# Fitting a nanobody to a DUF4440 domain

The target, a DUF4440 domain-containing protein from leotiomyceta: MTSIIQNSSPVDVVKAFIACVRTKDVEHMRKMMHPKATACLIRENEPHFKPLAEAIDPLAKAEQELVEVSWDEVEHIDGEYATVWATWSMHWDGELHQLGSSSYSCWKSPLSGWIILTMSDVARPPNDTVRV

The starting binder, a nanobody of 113 residues: EVQLVESGGGVVQPGGSLRLSCVASRIIDSLKVMAWYRQTPGNQRDWLATILVDDYTLYADSVKGRFTVSRDNAKNTVYLQMNSLRPEDTALYYCRDDVRGYWGQGTLVTVSS

Here is the predicted structure of the unmutated complex.
């Protein structure tokens, strides 16, 4: 917990969560999510369900430079509940690996401010089909 | 319609510098993930550098420390500053919009004495 996270908006929390990928700071990512947070990852037209912690835990051991960045975020807030849509890219060792979109649900914790409850996404290879 | 136009290529001596520009057409309303590649005859295009939407930059080992990618969103333009140029940097240089899959036509850089 590096800053005054309690004043962050839901979209700021999601962007910070995504930004932790490049530092592989799984400990900080866990503080931005509920302990029971869940993920649904759509890959090759199949949904894969797991605890969000299991989706992020491999980052700590990854040897590659991993960089995820997001844009065109849309947030909707209703009291203690919010959703955040984001479009993103993932680079491995400097090369574009995946493009996708994510949907996050968030809850305003009295103790922590906004934290992530669920994440789902879809990922696809880059639009360029062949490197020439 | 042409989506990306590279410019700034030319002939330069070893050790020299050159700045390439890539202007995106108005079809591309904002720059997200923009990259530079280069290609020599008979070879695949080699990735060189990428600039992400948050200005984070990525470089291939072969150019790290010598090349700098940057952008000016107001001009819808991406730049590649190339310093300490070597004869092996001679190539056709391409700009790419990695999100949309668009390539420019390329600009030629020749490094020779």
């Amino acid at each position: 917990m590096t800053s005054i996270i309690q004043n962050s908006s839901p979209v700021d929390v999601v962007k910070a969560f995504i930004a932790c990928v490049r530092t592989k700071d799984v400990e900080h990512m866990r503080k931005m999510m509920h302990p029971k947070a869940t993920a649904c990852l759509i890959r090759e037209n199949e949904p894969h369900f797991k605890p969000l912690a299991e989706a992020i835990d491999p980052l700590a051991k990854a040897e590659q430079e991993l960089v995820e960045v997001s844009w065109d975020e849309v947030e909707h807030i209703d009291g203690e509940y919010a959703t955040v849509w984001a479009t993103w890219s993932m680079h491995w060792d400097g090369e574009l690996h995946q493009l996708g979109s994510s949907s996050y649900s968030c809850w305003k914790s009295p103790l922590s401010g906004w934290i992530i409850l669920t994440m789902s996404d879809v990922a696809r290879p880059p639009n360029d089909t062949v490197r020439v | 319609e042409v989506q990306l136009v590279e410019s700034g290529g030319g002939v330069v001596q070893p050790g020299g510098s050159l700045r390439l520009s890539c202007v995106a057409s108005r079809i591309i309303d904002s720059l997200k993930v923009m990259a530079w590649y280069r290609q020599t005859p008979g070879n695949q295009r080699d990735w060189l550098a990428t600039i992400l939407v948050d200005d984070y930059t990525l470089y291939a080992d072969s150019v790290k420390g010598r090349f700098t990618v940057s952008r000016d969103n107001a001009k819808n333009t991406v730049y590649l500053q190339m310093n300490s140029l070597r004869p092996e940097d001679t190539a056709l240089y391409y700009c790419r919009d990695d999100v949309r899959g668009y390539w420019g036509q390329g600009t030629l850089v020749t490094v020779s004495s």

The site spans a strand surface that includes target V67, V69, W71, H91 and L96, bordered by loops and by the helical residue R22. The binder meets it with all three CDR loops and part of its framework. Numbering is sequential along each chain and follows no antibody scheme.

All structures and binding effects here are computed, not measured in a laboratory. Each round edits the best design so far, called the parent sequence, and is compared with it.

## CDR2 and the acidic side chains

Round 1 makes the edit D54Q, and the short prediction is likely worse binding. Binder D54, in CDR2, forms a salt bridge with target R22 and packs against target V69. Glutamine does neither and only grazes target K15. Losing the charge that pairs with the arginine is the probable cause, and the parent sequence stands.

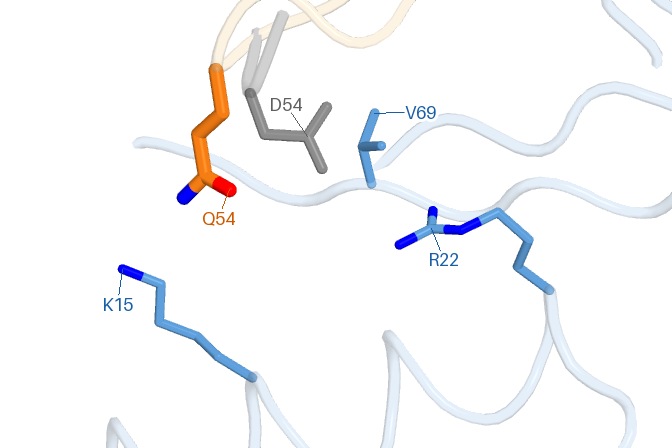
D54Q near target K15, R22 and V69, with the old side chain in gray, the new one in orange and target residues in blue. These views use one predicted model apiece and draw its polar contacts as dashes; a bond that most other predictions lack is treated as absent in the text.

Were the binder to take on D54Q/D98M, as in round 2, the predicted result would be a large loss of binding. No reliable complex emerges. Besides removing the salt bridge, the pair replaces the CDR3 aspartate that lies against target L96. The drop exceeds that of D54Q alone, suggesting that methionine adds harm of its own.

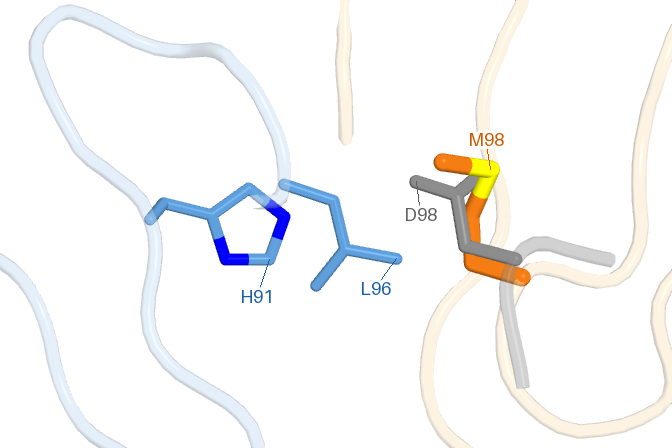
D98M beside target H91 and L96.

Relative to the parent sequence, round 3's L58D is predicted to bind far worse. Binder L58, in CDR2, rests on target H91 and G94, whereas the variant has no dependable pose. Target E65 and D93 lie nearby, so an added negative charge is plausibly repelled. The starting design remains the parent.

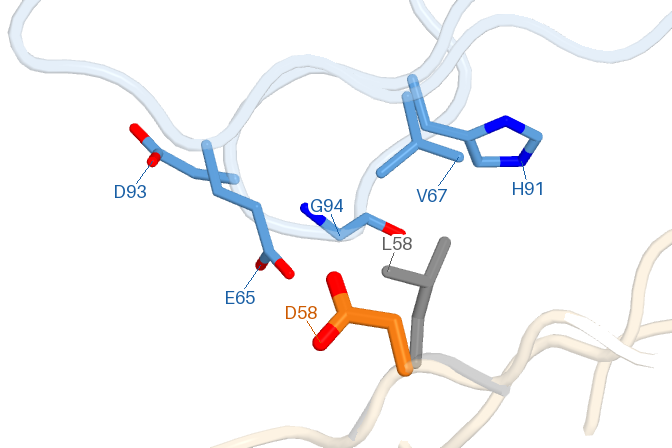
L58D, laid onto the earlier design's pose, among target E65, V67, H91, D93 and G94.

## CDR3 and the edges of the site

With R100T in round 4, the modelled binder appears to bind the target more tightly. Arginine and threonine at this CDR3 position both merely brush target N127, so the contacts do not explain the gain. R100T is carried forward into the parent sequence.

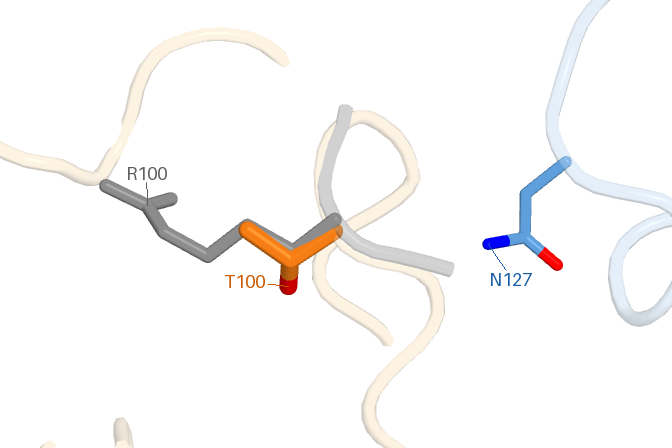
R100T beside target N127.

After D98L in round 5, the binder is expected to hold the target far more loosely than the parent does. Yet leucine packs against target L96, which the aspartate in this parent hardly reaches. Binder W47 also gains contact with target E95, and binder L52 with target H91. These additions do not account for the loss, and they show that more packing need not mean a better design. D98 stays.

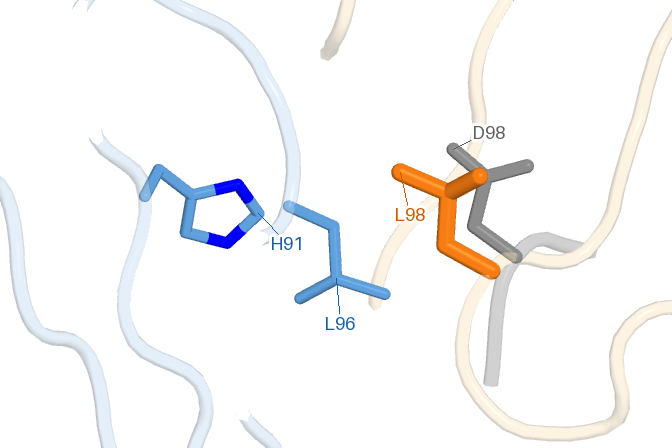
D98L beside target H91 and L96.

The short prediction for round 6's Y56K is likely worse binding. Binder Y56, in CDR2, packs against target R22 and V67 and hydrogen-bonds to target E65. Lysine gives up these contacts and places a positive charge near that same arginine, while binder D54 loses touch with target V69. New packing by binder W47, L52 and L58 apparently cannot compensate, and the tyrosine is kept.

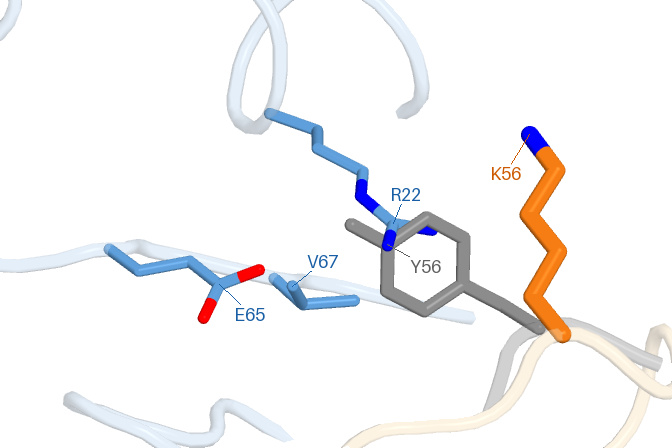
Y56K among target R22, E65 and V67.

Were the binder to take on V99I in round 7, the computed result would be a loss of binding. Both side chains at this CDR3 position pack against target W71, and the variant also makes a backbone hydrogen bond to target N127. The contacts offer no clear reason for the decline. The parent keeps valine.

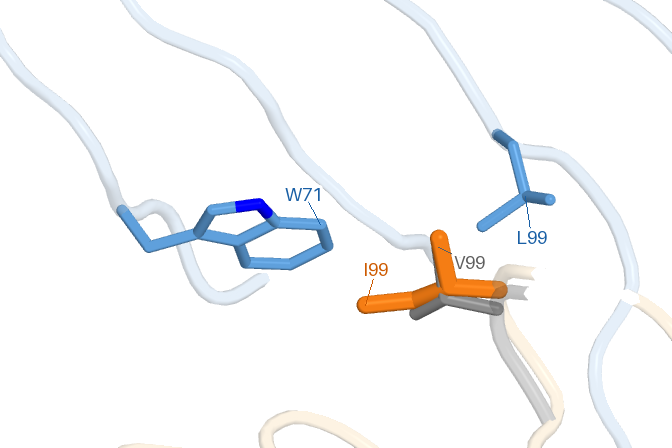
V99I beside target W71 and L99.

Relative to the parent sequence, Y56F/L58Y in round 8 probably binds worse, according to the prediction. Phenylalanine lacks the hydroxyl needed for the hydrogen bond to target E65, and it only skims that residue and target R22. Binder Y58 packs on target E65, V67 and G94, leaving target H91, and binder D54 loses its contact with target V69. The missing hydroxyl may matter, but the two edits cannot be separated. Neither is retained.

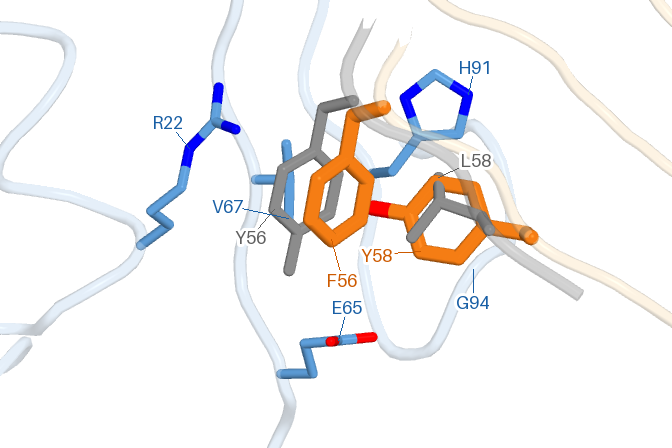
Y56F/L58Y among target R22, E65, V67, H91 and G94.

## The surface around target V69 and W71

With V53W/L58H in round 9, the modelled binder appears to bind far less tightly. In the parent, binder V53 of CDR2 fits against target V69 and W71, and binder L58 against target H91 and G94. The variant finds no convincing pose. Tryptophan may be too bulky for the valine's place, although histidine could equally be responsible. Both edits are dropped.

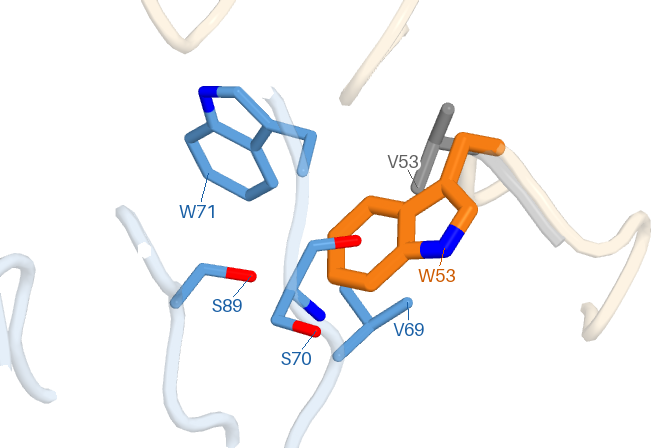
V53W, laid onto the earlier design's pose, near target V69, S70, W71 and S89.

After round 10's L52K, the binder is predicted to hold on far more loosely than the parent does. Binder L52, in CDR2, covers target V69, and with lysine the complex cannot be placed with confidence. Burying a charge against a nonpolar surface costs it favorable interactions with water, which may explain the result. Leucine stays.

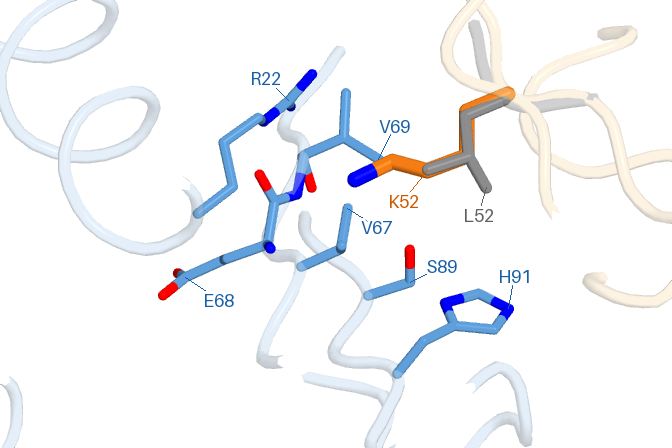
L52K, laid onto the earlier design's pose, near target R22, V67, V69 and H91.

Round 11 returns to D54Q, now alongside T100, and the short prediction is likely much worse binding. The parent's salt bridge to target R22 and packing on target V69 give way to an uncertain pose. The direction agrees with round 1, strengthening the inference that the charge matters. The aspartate is kept.

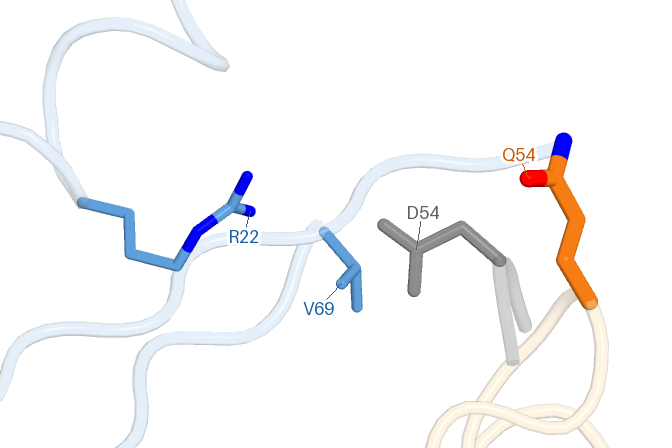
D54Q beside target R22 and V69.

Were the binder to take on K32Y/L58M in round 12, the expected result would be a loss of binding. Binder K32, in CDR1, packs on target W71 and forms a salt bridge with target D72. The variant docks differently: Y32 meets target S8, D12, V13 and A16, while M58 leaves target H91 and G94 for target A19, C20, R22 and T23. The lysine may help fix the original orientation, but neither edit is tested alone. The parent is unchanged.

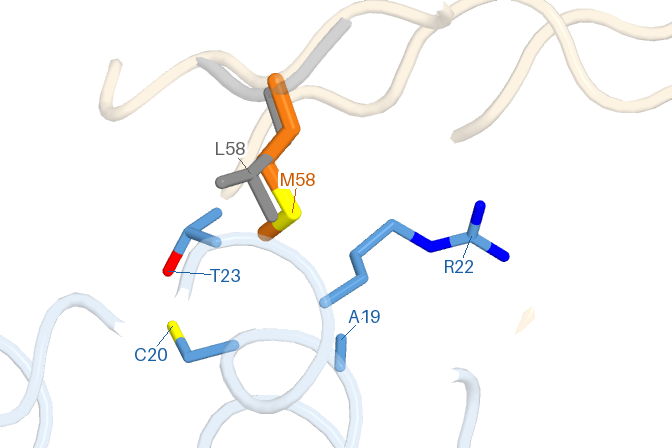
L58M, with the old binder laid onto the new pose, near target A19, C20, R22 and T23.

Relative to the parent sequence, V53T in round 13 is computed to bind worse. Threonine has nearly the shape of valine and still packs against target V69 and W71. It trades a methyl group for a hydroxyl, however, which presumably suits these nonpolar neighbors less well. Valine remains.

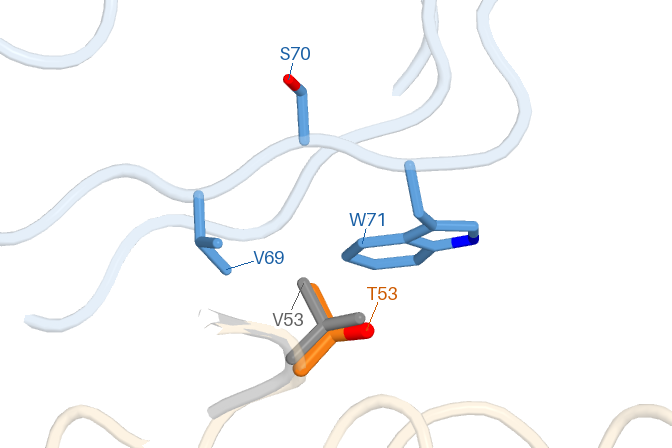
V53T beside target V69, S70 and W71.

With L52R in round 14, the binder appears, in prediction, to bind far less tightly. Leucine's packing on target V69 is again exchanged for a positive charge, and again no trustworthy pose results. Lysine and arginine together suggest that this patch resists a long cationic side chain, perhaps also because target R22 is close. The edit is discarded.

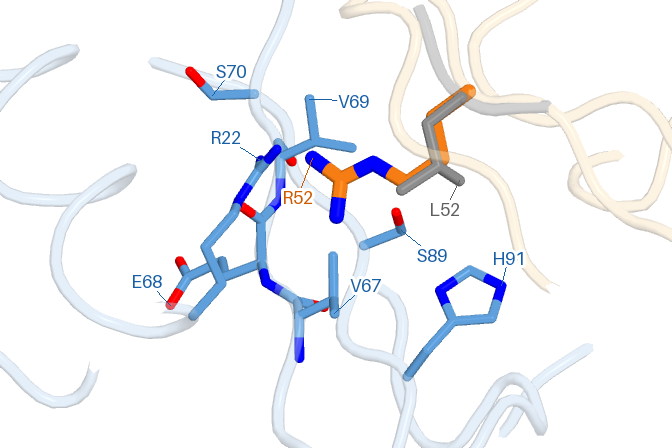
L52R, laid onto the earlier design's pose, near target R22, V67, V69 and H91.

## The flanks of CDR3 and CDR2

After G101Q in round 15, the binder is predicted to hold the target far more tightly than the parent does. Glycine, having no side chain, makes only glancing contact with target T129. Glutamine reaches from CDR3 to pack against target L96, P126 and N127, and hydrogen-bonds to the backbone of that asparagine. It seems to fill unused space while satisfying a polar group.

The framework gains contacts too. Binder Y37 hydrogen-bonds to target E95, and binder W47 packs on that glutamate and hydrogen-bonds to the backbone of target G94. Binder L58 loses its contact with target H91. G101Q joins R100T in the parent sequence.

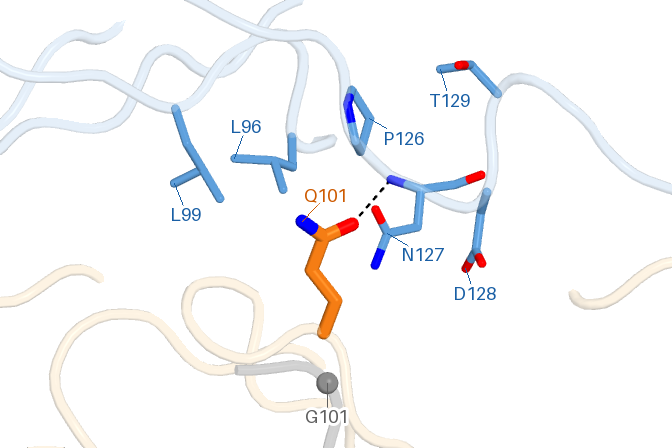
G101Q among target L96, L99, P126, N127 and T129.

The short prediction for D54F in round 16 is likely worse binding. Phenylalanine forfeits the salt bridge to target R22 and makes no consistent target contact, while binder L58 loses its packing on target E65. Like glutamine, the aromatic ring appears a poor substitute for a negative charge, so D54 stays.

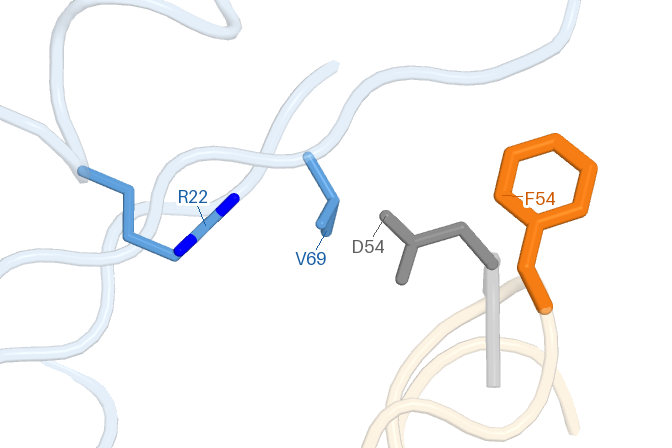
D54F beside target R22 and V69.

Were this parent to take on D98L, as in round 17, the predicted result would be a large loss of binding. Here binder D98 hydrogen-bonds to target H91 as well as packing on target L96. Leucine cannot make that bond, and the variant has no reliable pose. Leucine also fared badly before the bond appeared, so aspartate may have another role, perhaps in shaping CDR3. It is retained.

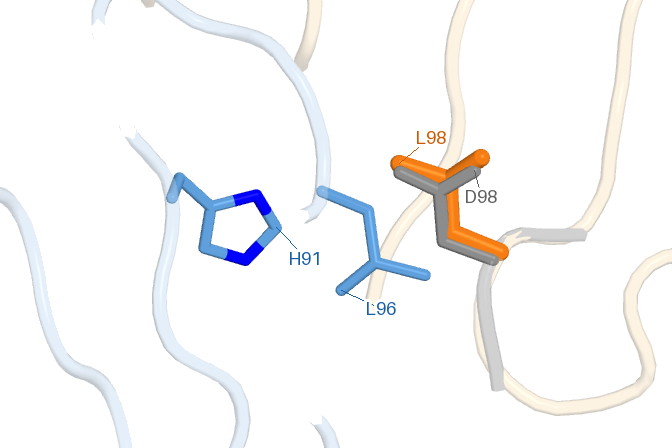
D98L beside target H91 and L96.

Relative to the parent sequence, L52Y/L58N in round 18 is predicted to bind better. Binder Y52 covers target V67, V69 and H91, as leucine does in this parent, and adds no charge. Binder N58 gives up packing on target V67 and G94 but keeps contact with target E65 and hydrogen-bonds to it. Unlike aspartate, its neutral amide can donate such a bond.

Binder Y56 also regains its hydrogen bond to target E65, while binder V33 loses contact with target W71. The gain belongs to the pair, since neither edit is isolated, and both are carried forward.

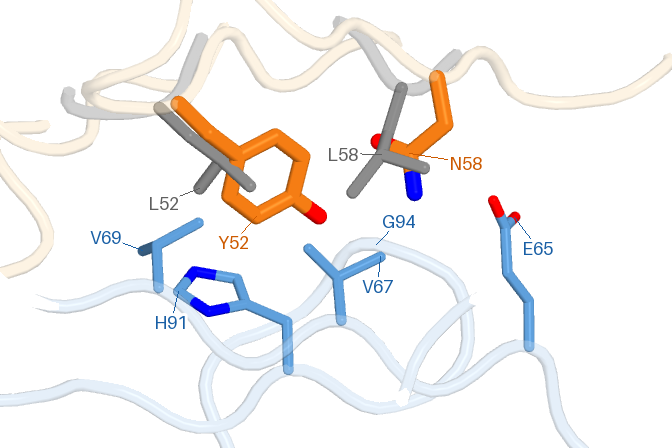
L52Y/L58N among target E65, V67, V69, H91 and G94.

## What the target wants from a binder

The best design overall carries L52Y/L58N/R100T/G101Q. It has a confidently modelled interface and is predicted to bind far better than the start.

Its sequence: EVQLVESGGGVVQPGGSLRLSCVASRIIDSLKVMAWYRQTPGNQRDWLATIYVDDYTNYADSVKGRFTVSRDNAKNTVYLQMNSLRPEDTALYYCRDDVTQYWGQGTLVTVSS

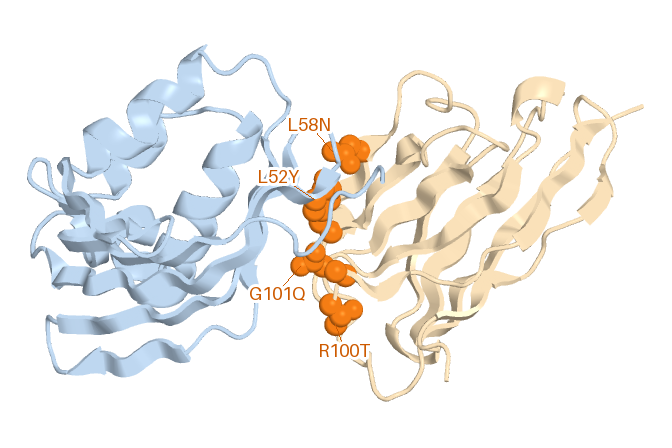
The whole final complex, with the target in pale blue, the binder in pale orange and side chains that differ from the start as orange spheres.

The predictions favor a nonpolar core over target V67, V69 and W71, with valine at binder positions 53 and 99 and leucine or tyrosine at 52. Around it they favor matched polar partners: binder D54 for target R22, binder D98 for target H91, and binder Y56 and N58 for target E65, with N58 supported only alongside Y52.

In CDR3 they favor Q101, which both packs and hydrogen-bonds at the target loop around N127, and threonine over arginine at 100, for reasons unseen. Salt bridges from binder K32 to target D72 and from binder R96 to target D128 persist, and binder Y37 and W47 engage target G94 and E95, though none of these is tested alone.

The predictions disfavor a positive charge at binder 52 or 56, a negative charge at 58, loss of the charge at 54, and a hydrophobic replacement at 98. Even the modest substitutions V53T and V99I are expected to weaken binding.